# Tuning a minibinder against a viral gamma-glutamylcyclotransferase

The starting design is a 65-residue minibinder whose two helices and connecting loop lie against strands and loops of a Betaentomopoxvirus gamma-glutamylcyclotransferase.

Target: MYKYYFGYGANQNINYLIKRYNNYNFINYKIGIILNYSFKLCYSEIIDSVISTVVRDNNNIIYGVLYEISNEMLHLFDKQEHIDKNVYKRIKLPVIILSEEKIVEAYVYQAINDKDTRMASNFYIYKNIILDAVNNILDYPLWYKKYINYKFQDYYDNSNFYHNNLRT

Starting design: MVEKEIKKLFKKSKKSFKRMVKQRREIEERSDTGGIFNKSTLKQIGGILLELFIENVEKVIEKNK

The two are predicted to dock like this:
Amino acid sequence: MYKYYFGYGANQNINYLIKRYNNYNFINYKIGIILNYSFKLCYSEIIDSVISTVVRDNNNIIYGVLYEISNEMLHLFDKQEHIDKNVYKRIKLPVIILSEEKIVEAYVYQAINDKDTRMASNFYIYKNIILDAVNNILDYPLWYKKYINYKFQDYYDNSNFYHNNLRT
Amino acid sequence: MVEKEIKKLFKKSKKSFKRMVKQRREIEERSDTGGIFNKSTLKQIGGILLELFIENVEKVIEKNK
């Protein structure tokens, strides 16, 4: 039995996922959209990493990738997203399947704490995985590609670490 | 003709809008999203379908050059 999973962070990068899990089924992805939410970057002190999340925002939408996954793959994603350490929680949201013009429920990982804006050493590797997918792989509208590129630049420019170092 | 193809696209978009509004409402009633279904939801669904419609119209016109 398969479930829908919506990836909007690093897991939008199908090449990254294929390499990580040795699973070529990820090539069968679909473009999805979540309404009433916005993409946000934050810092997780639990794993010392910049991560991405979705936050309620009636004026915004999020593009991402839908995968049909097994329960076994869902367990592996729970481990990747550190559910047991309370980094993310798994929720269900309605997602538009763009090519089919229909709405399905999908599993989505949402950060439990989305307020920390510190920088972490993983930032450039994390950014490059996501922007490779957004700019080079996925057929997203140009405005969304520009928006996500801006979100990463904005995070770099305004992180507590970056501002503190410039002011000292 | 181009006009007939465009009319088919428009009818498809209307059908998709009705279906997606119904699907969204049903999911919101049973999911943990707190029942977010309001004017912004309708606008966002409509906006996405309008963009798809325009893209498909452009393809029909280009195909018939």
């Amino acid at each position: 039995m398969y479930k829908y999973y919506f990836g909007y962070g690093a897991n939008q990068n199908i090449n990254y996922l294929i390499k990580r899990y040795n699973n070529y089924n990820f090539i069968n992805y679909k473009i999805g959209i979540i309404l009433n939410y916005s993409f946000k970057l934050c810092y997780s002190e639990i794993i010392d990493s910049v991560i991405s999340t979705v936050v309620r925002d009636n004026n915004n939408i999020i593009y991402g990738v839908l995968y049909e996954i097994s329960n076994e793959m869902l367990h592996l994603f729970d481990k990747q997203e550190h559910i047991d350490k309370n980094v993310y929680k798994r929720i269900k949201l309605p997602v538009i399947i763009l090519s089919e013009e229909k709405i399905v429920e999908a599993y989505v990982y949402q950060a439990i704490n989305d307020k920390d804006t510190r920088m972490a050493s993983n930032f450039y590797i994390y950014k490059n995985i996501i922007l490779d997918a957004v700019n080079n792989i996925l057929d997203y509208p140009l405005w969304y590609k520009k928006y996500i590129n801006y979100k990463f630049q904005d995070y770099y420019d305004n992180s507590n670490f970056y501002h503190n170092n410039l002011r000292t | 003709m181009v006009e007939k193809e465009i009319k088919k696209l428009f009818k498809k978009s209307k059908k998709s809008f009705k279906r997606m509004v119904k699907q969204r409402r049903e999911i919101e009633e049973r999911s943990d999203t707190g029942g977010i279904f309001n004017k912004s939801t309708l606008k966002q669904i409509g906006g996405i379908l309008l963009e798809l419609f325009i893209e498909n119209v452009e393809k029909v016109i280009e195909k018939n050059k």

Binder helix 1 follows the target strand from E101 to E105, while helix 2 covers target I33 and L35 and reaches the loops around N36 and N58. All structures and binding effects here are computed, not measured. Each step is compared with the working design, the best so far.

## Step 1: I27V/T33V

I27V/T33V leaves predicted binding essentially unchanged. Valine at binder position 27 keeps isoleucine's contacts with target P94, I103, V104 and E105, while loop residue V33 settles against target L93 and P94. Both mutations appear tolerated, but neither is kept.

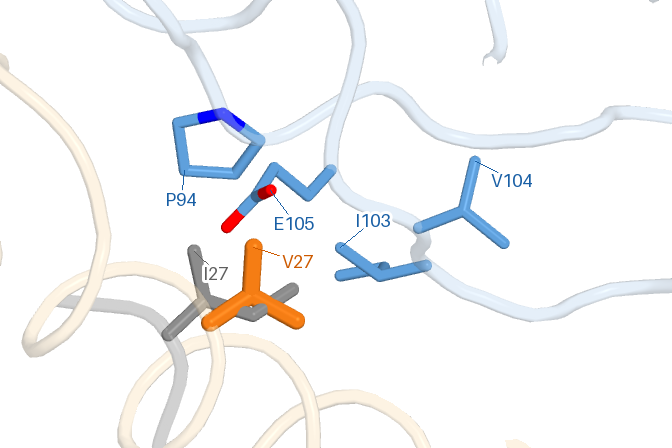
I27V beside target P94, I103, V104 and E105, with the old side chain gray, the new one orange and target residues blue. Throughout, dashed lines are the polar contacts of just the one model drawn; the text follows the consensus of the predictions, so the two can differ.

## Step 2: Q23V/I27M/R30N/T33Y

With Q23V/I27M/R30N/T33Y, predicted binding is greatly reduced, and the binder cannot be placed reliably. Valine cannot make binder Q23's hydrogen bond to the target I103 backbone, nor asparagine R30's salt bridge to target E105. Either loss could contribute.

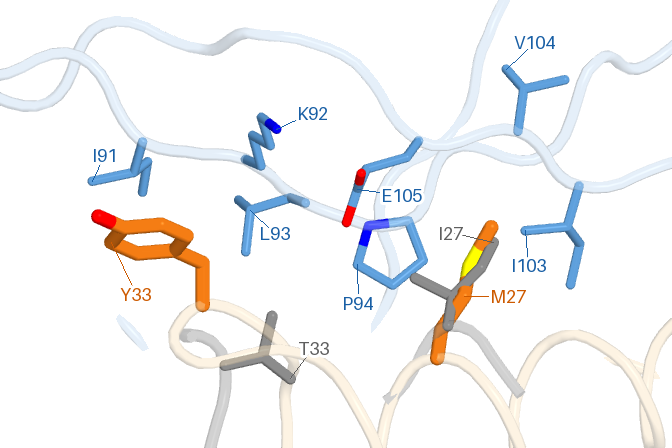
I27M and T33Y near target I91 to P94 and I103 to E105.

## Step 3: R24I/I36S

R24I/I36S leaves predicted binding about the same and is not adopted. Binder position 24 trades a hydrogen bond to target N36 for packing against I103. In the binder loop, position 36 gives up packing but gains a backbone hydrogen bond to target R56. Gains and losses may cancel.

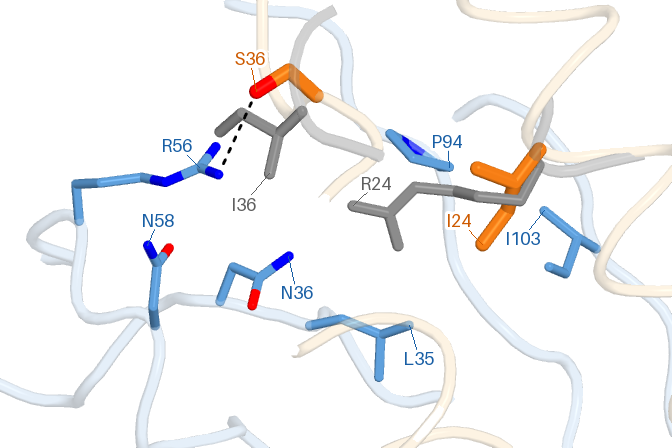
R24I and I36S with target N36, R56, P94 and I103.

## Step 4: I27H

I27H sharply reduces predicted binding. Histidine hydrogen-bonds to target E105 but loses contact with I103 and V104, and binder S40 and T41 release target N36. This single mutation suggests that a compact, nonpolar side chain suits the site better than a polar ring.

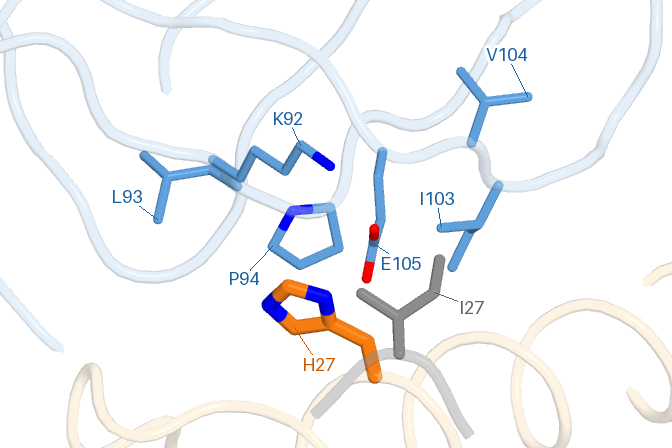
I27H among target L93, P94, I103, V104 and E105.

## Step 5: S40E/L49F

After S40E/L49F in helix 2, predicted binding is much reduced, with no dependable bound structure. Binder S40 originally hydrogen-bonds to target N36, and L49 rests against target E101. The larger replacements may fit poorly, but their effects cannot be separated.

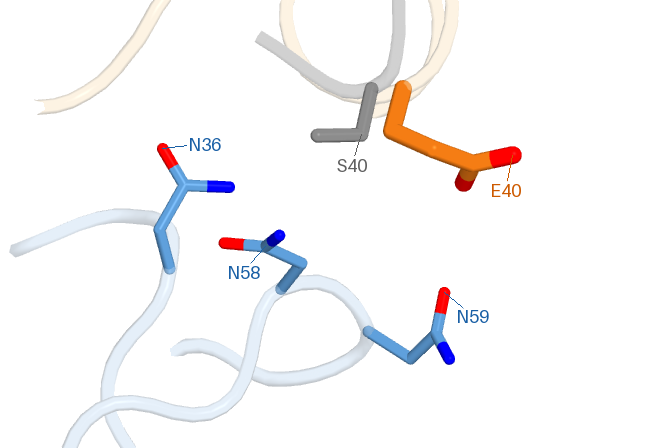
S40E beside target N36, N58 and N59.

## Step 6: Q23I/R24M/I27F/S40E

Q23I/R24M/I27F/S40E greatly reduces predicted binding and leaves the binder's position uncertain. The mutations replace side chains that hydrogen-bond to target I103 and N36, and put a bulky ring where binder I27 meets target P94. Lost bonds and crowding are both plausible causes.

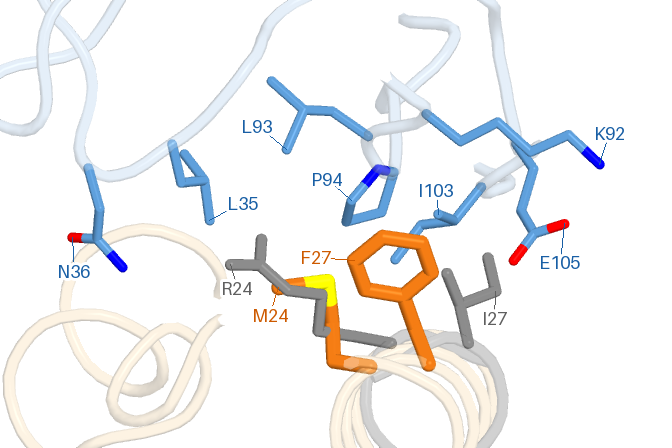
I27F and R24M near target N36, P94, I103 and E105.

## Step 7: I48V

I48V improves predicted binding. The shorter helix 2 side chain still touches target I33 and now also meets I96, while binder E51 gains a hydrogen bond to target Y63. Removing one carbon may let the helix sit more snugly on this hydrophobic patch. This becomes the working design.

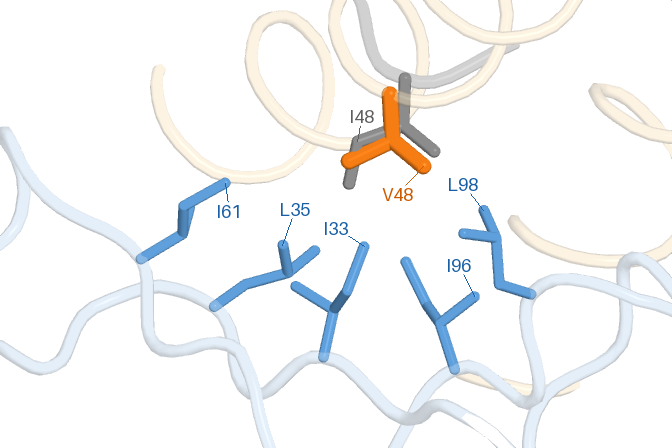
I48V with target I33, L35, I61, I96 and L98.

## Step 8: R24L/T41A

With R24L/T41A, predicted binding is improved, and both mutations are kept. Both binder side chains give up hydrogen bonds to target N36, but leucine maintains packing against P94. The binder loop gains backbone hydrogen bonds to target R56 and N36. A better-seated loop may explain the gain, since a nonpolar residue 24 brings no net benefit in step 3.

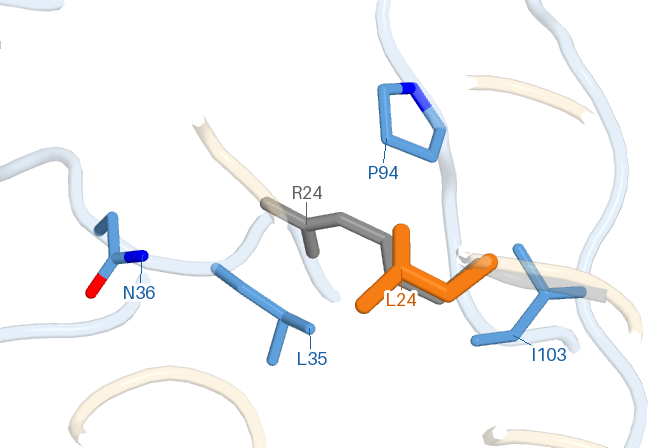
R24L near target L35, N36, P94 and I103.

## Step 9: E3L/K12R/E28A/T33I

E3L/K12R/E28A/T33I improves predicted binding and joins the working design. Binder I33 now packs against target I91, whereas threonine only grazes the surface. Binder R12 preserves the salt bridge to target E101, and positions 3 and 28 make no lasting contact before or after. The new hydrophobic contact may help, though no mutation is tested alone.

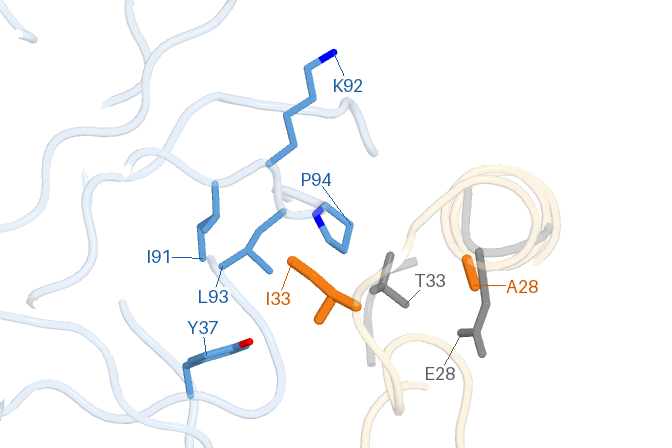
T33I and E28A with target Y37 and I91 to P94.

## Step 10: Q23M/I36Y/S40Y/Q44I

Q23M/I36Y/S40Y/Q44I strongly reduces predicted binding, and no trustworthy placement emerges. Binder Q44 normally hydrogen-bonds to the backbones of target N36, N58 and N60, which isoleucine's side chain cannot do. Losing this network and binder Q23's amide probably matters, although the tyrosines may also interfere.

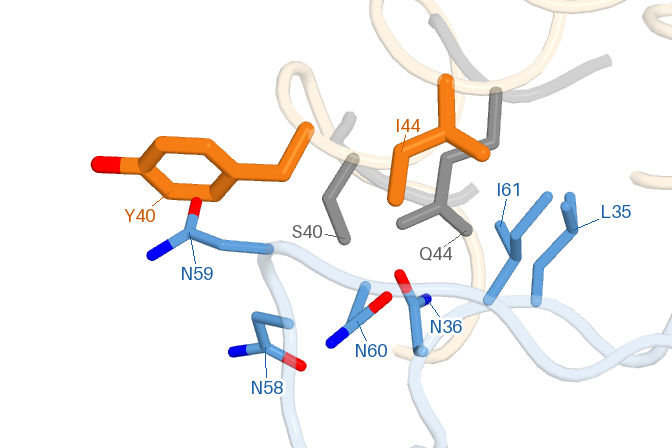
Q44I and S40Y beside target L35, N36 and N58 to I61.

## Step 11: S16R/I27H/G34D/N38T

Under S16R/I27H/G34D/N38T, predicted binding is greatly reduced. Binder R16 gains a salt bridge to target E101, but H27 loses target P94 and V104, and the mutated loop residues lose hydrogen bonds to target R56 and N36. Given step 4, histidine is a likely contributor.

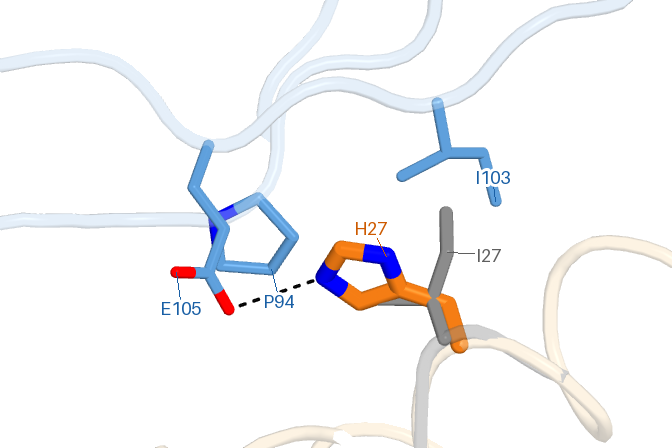
I27H near target P94, I103 and E105, with the old binder superimposed on the new pose.

## Step 12: I27Y/G35Y

I27Y/G35Y reduces predicted binding severely. Binder Y27 hydrogen-bonds to the target K92 backbone and Y35 to target Y37, yet position 27 loses target V104. The binder loop also loses its packing against target I91 and backbone bonds to R56. The rings seem to displace more useful contacts than they add.

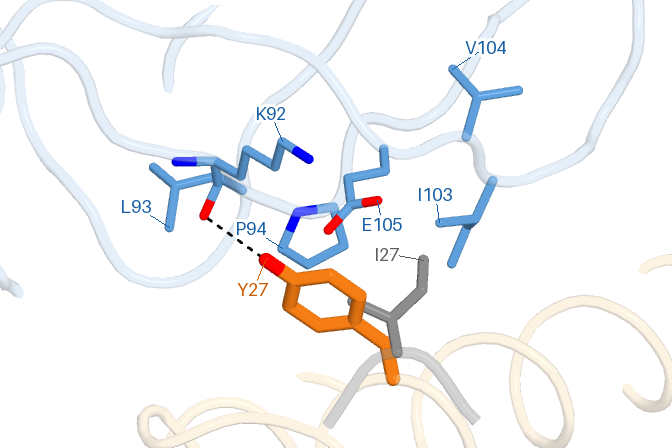
I27Y among target K92 to P94 and I103 to E105.

## Step 13: Q23L/E51F

Following Q23L/E51F, predicted binding is much reduced, and the bound arrangement is unclear. Neither nonpolar side chain can reproduce the original hydrogen bond, from binder Q23 to the target I103 backbone or from E51 to target Y63. Those partners may be left unsatisfied.

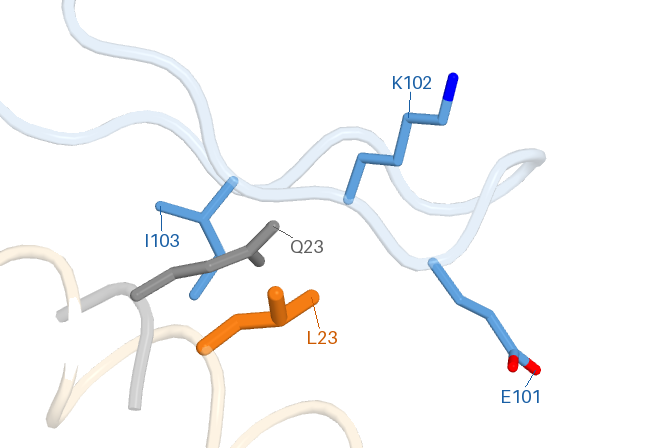
Q23L beside target E101, K102 and I103.

## Step 14: N38F/Q44Y/V48F/L49F

N38F/Q44Y/V48F/L49F greatly reduces predicted binding. The binder shifts: F38 loses target N36, Y44 abandons glutamine's hydrogen bonds, and F48 moves from target I33 and I96 to L98. Binder F49 stays against target E101. The surface beneath helix 2 apparently cannot accommodate this much aromatic bulk.

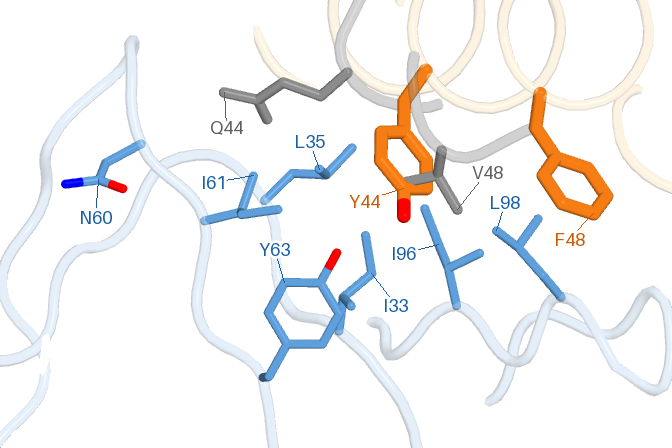
Q44Y and V48F with target I33, L35, I61, I96 and L98.

## Step 15: L24Y/L49F

With L24Y/L49F, predicted binding is sharply reduced. Both rings retain the leucines' partners, and binder Y24 adds target L35, although binder Q44 loses a hydrogen bond to target N36 and I45 loses target I103. These modest changes do not fully explain so large a drop.

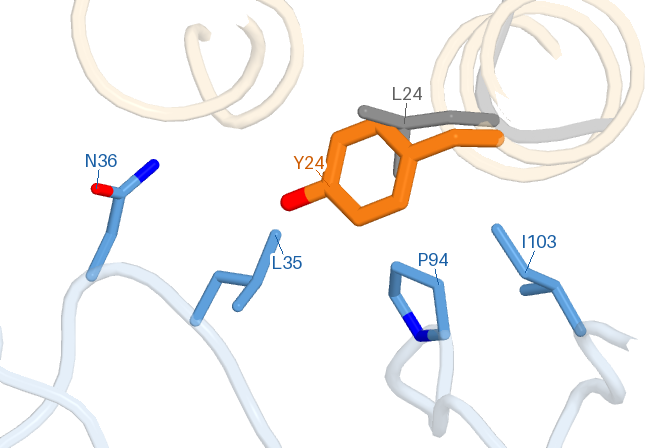
L24Y near target L35, N36, P94 and I103.

## Step 16: E51D

E51D leaves predicted binding effectively unchanged and is not kept. The shorter aspartate in helix 2 no longer reaches target Y63. That hydrogen bond therefore seems dispensable, which points toward Q23L or phenylalanine's bulk as the problem in step 13.

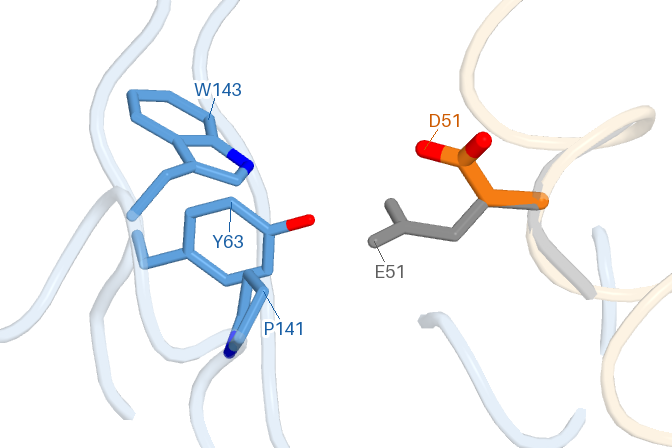
E51D with target Y63, P141 and W143.

## Step 17: I27M/R30V/S40N/L52R

I27M/R30V/S40N/L52R leaves predicted binding greatly reduced. Binder positions 27 and 30 both lose target E105, and position 40 loses its hydrogen bond to target N36. A new salt bridge from binder R52 to target E101 apparently cannot compensate.

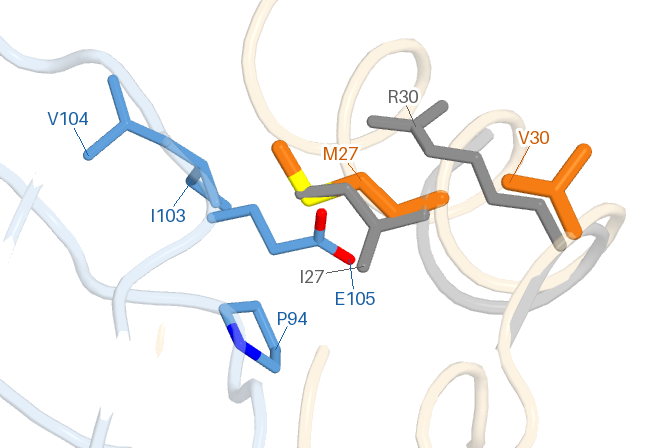
I27M and R30V beside target P94, I103, V104 and E105.

## The final design

The best design is the one from step 9, carrying E3L/K12R/R24L/E28A/T33I/T41A/I48V. Its predicted binding is greatly improved over the start, and its interface is modelled with confidence.

Final design: MVLKEIKKLFKRSKKSFKRMVKQLREIAERSDIGGIFNKSALKQIGGVLLELFIENVEKVIEKNK

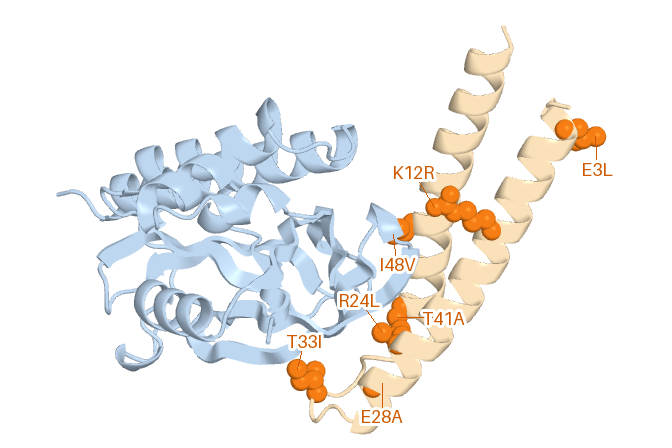
The final complex, with the target pale blue, the binder pale orange and side chains that differ from the start as orange spheres.

## What this target wants from a binder

The predictions favor modestly sized aliphatic side chains on the target's hydrophobic patches: binder L24 and I27 around target P94, M20 and I45 against target I103, and V48 against target I33 and I96. Valine at 48 is the only gain isolated to one mutation. The favored binder loop places I33 against target I91 and keeps G34 and G35, whose backbones bond to target R56.

Around this packing, the favored designs retain polar anchors: binder Q23 and Q44 for the target backbone, a small S40 beside target N36, and positive residues at 12 and 30 facing target E101 and E105. Their individual importance is inferred, since each is changed only alongside other mutations.

The predictions argue against rings at binder position 27, aromatic bulk along helix 2, and trading the glutamines for hydrophobic residues. They favor preserving the existing fit over adding hydrogen bonds or salt bridges at its expense.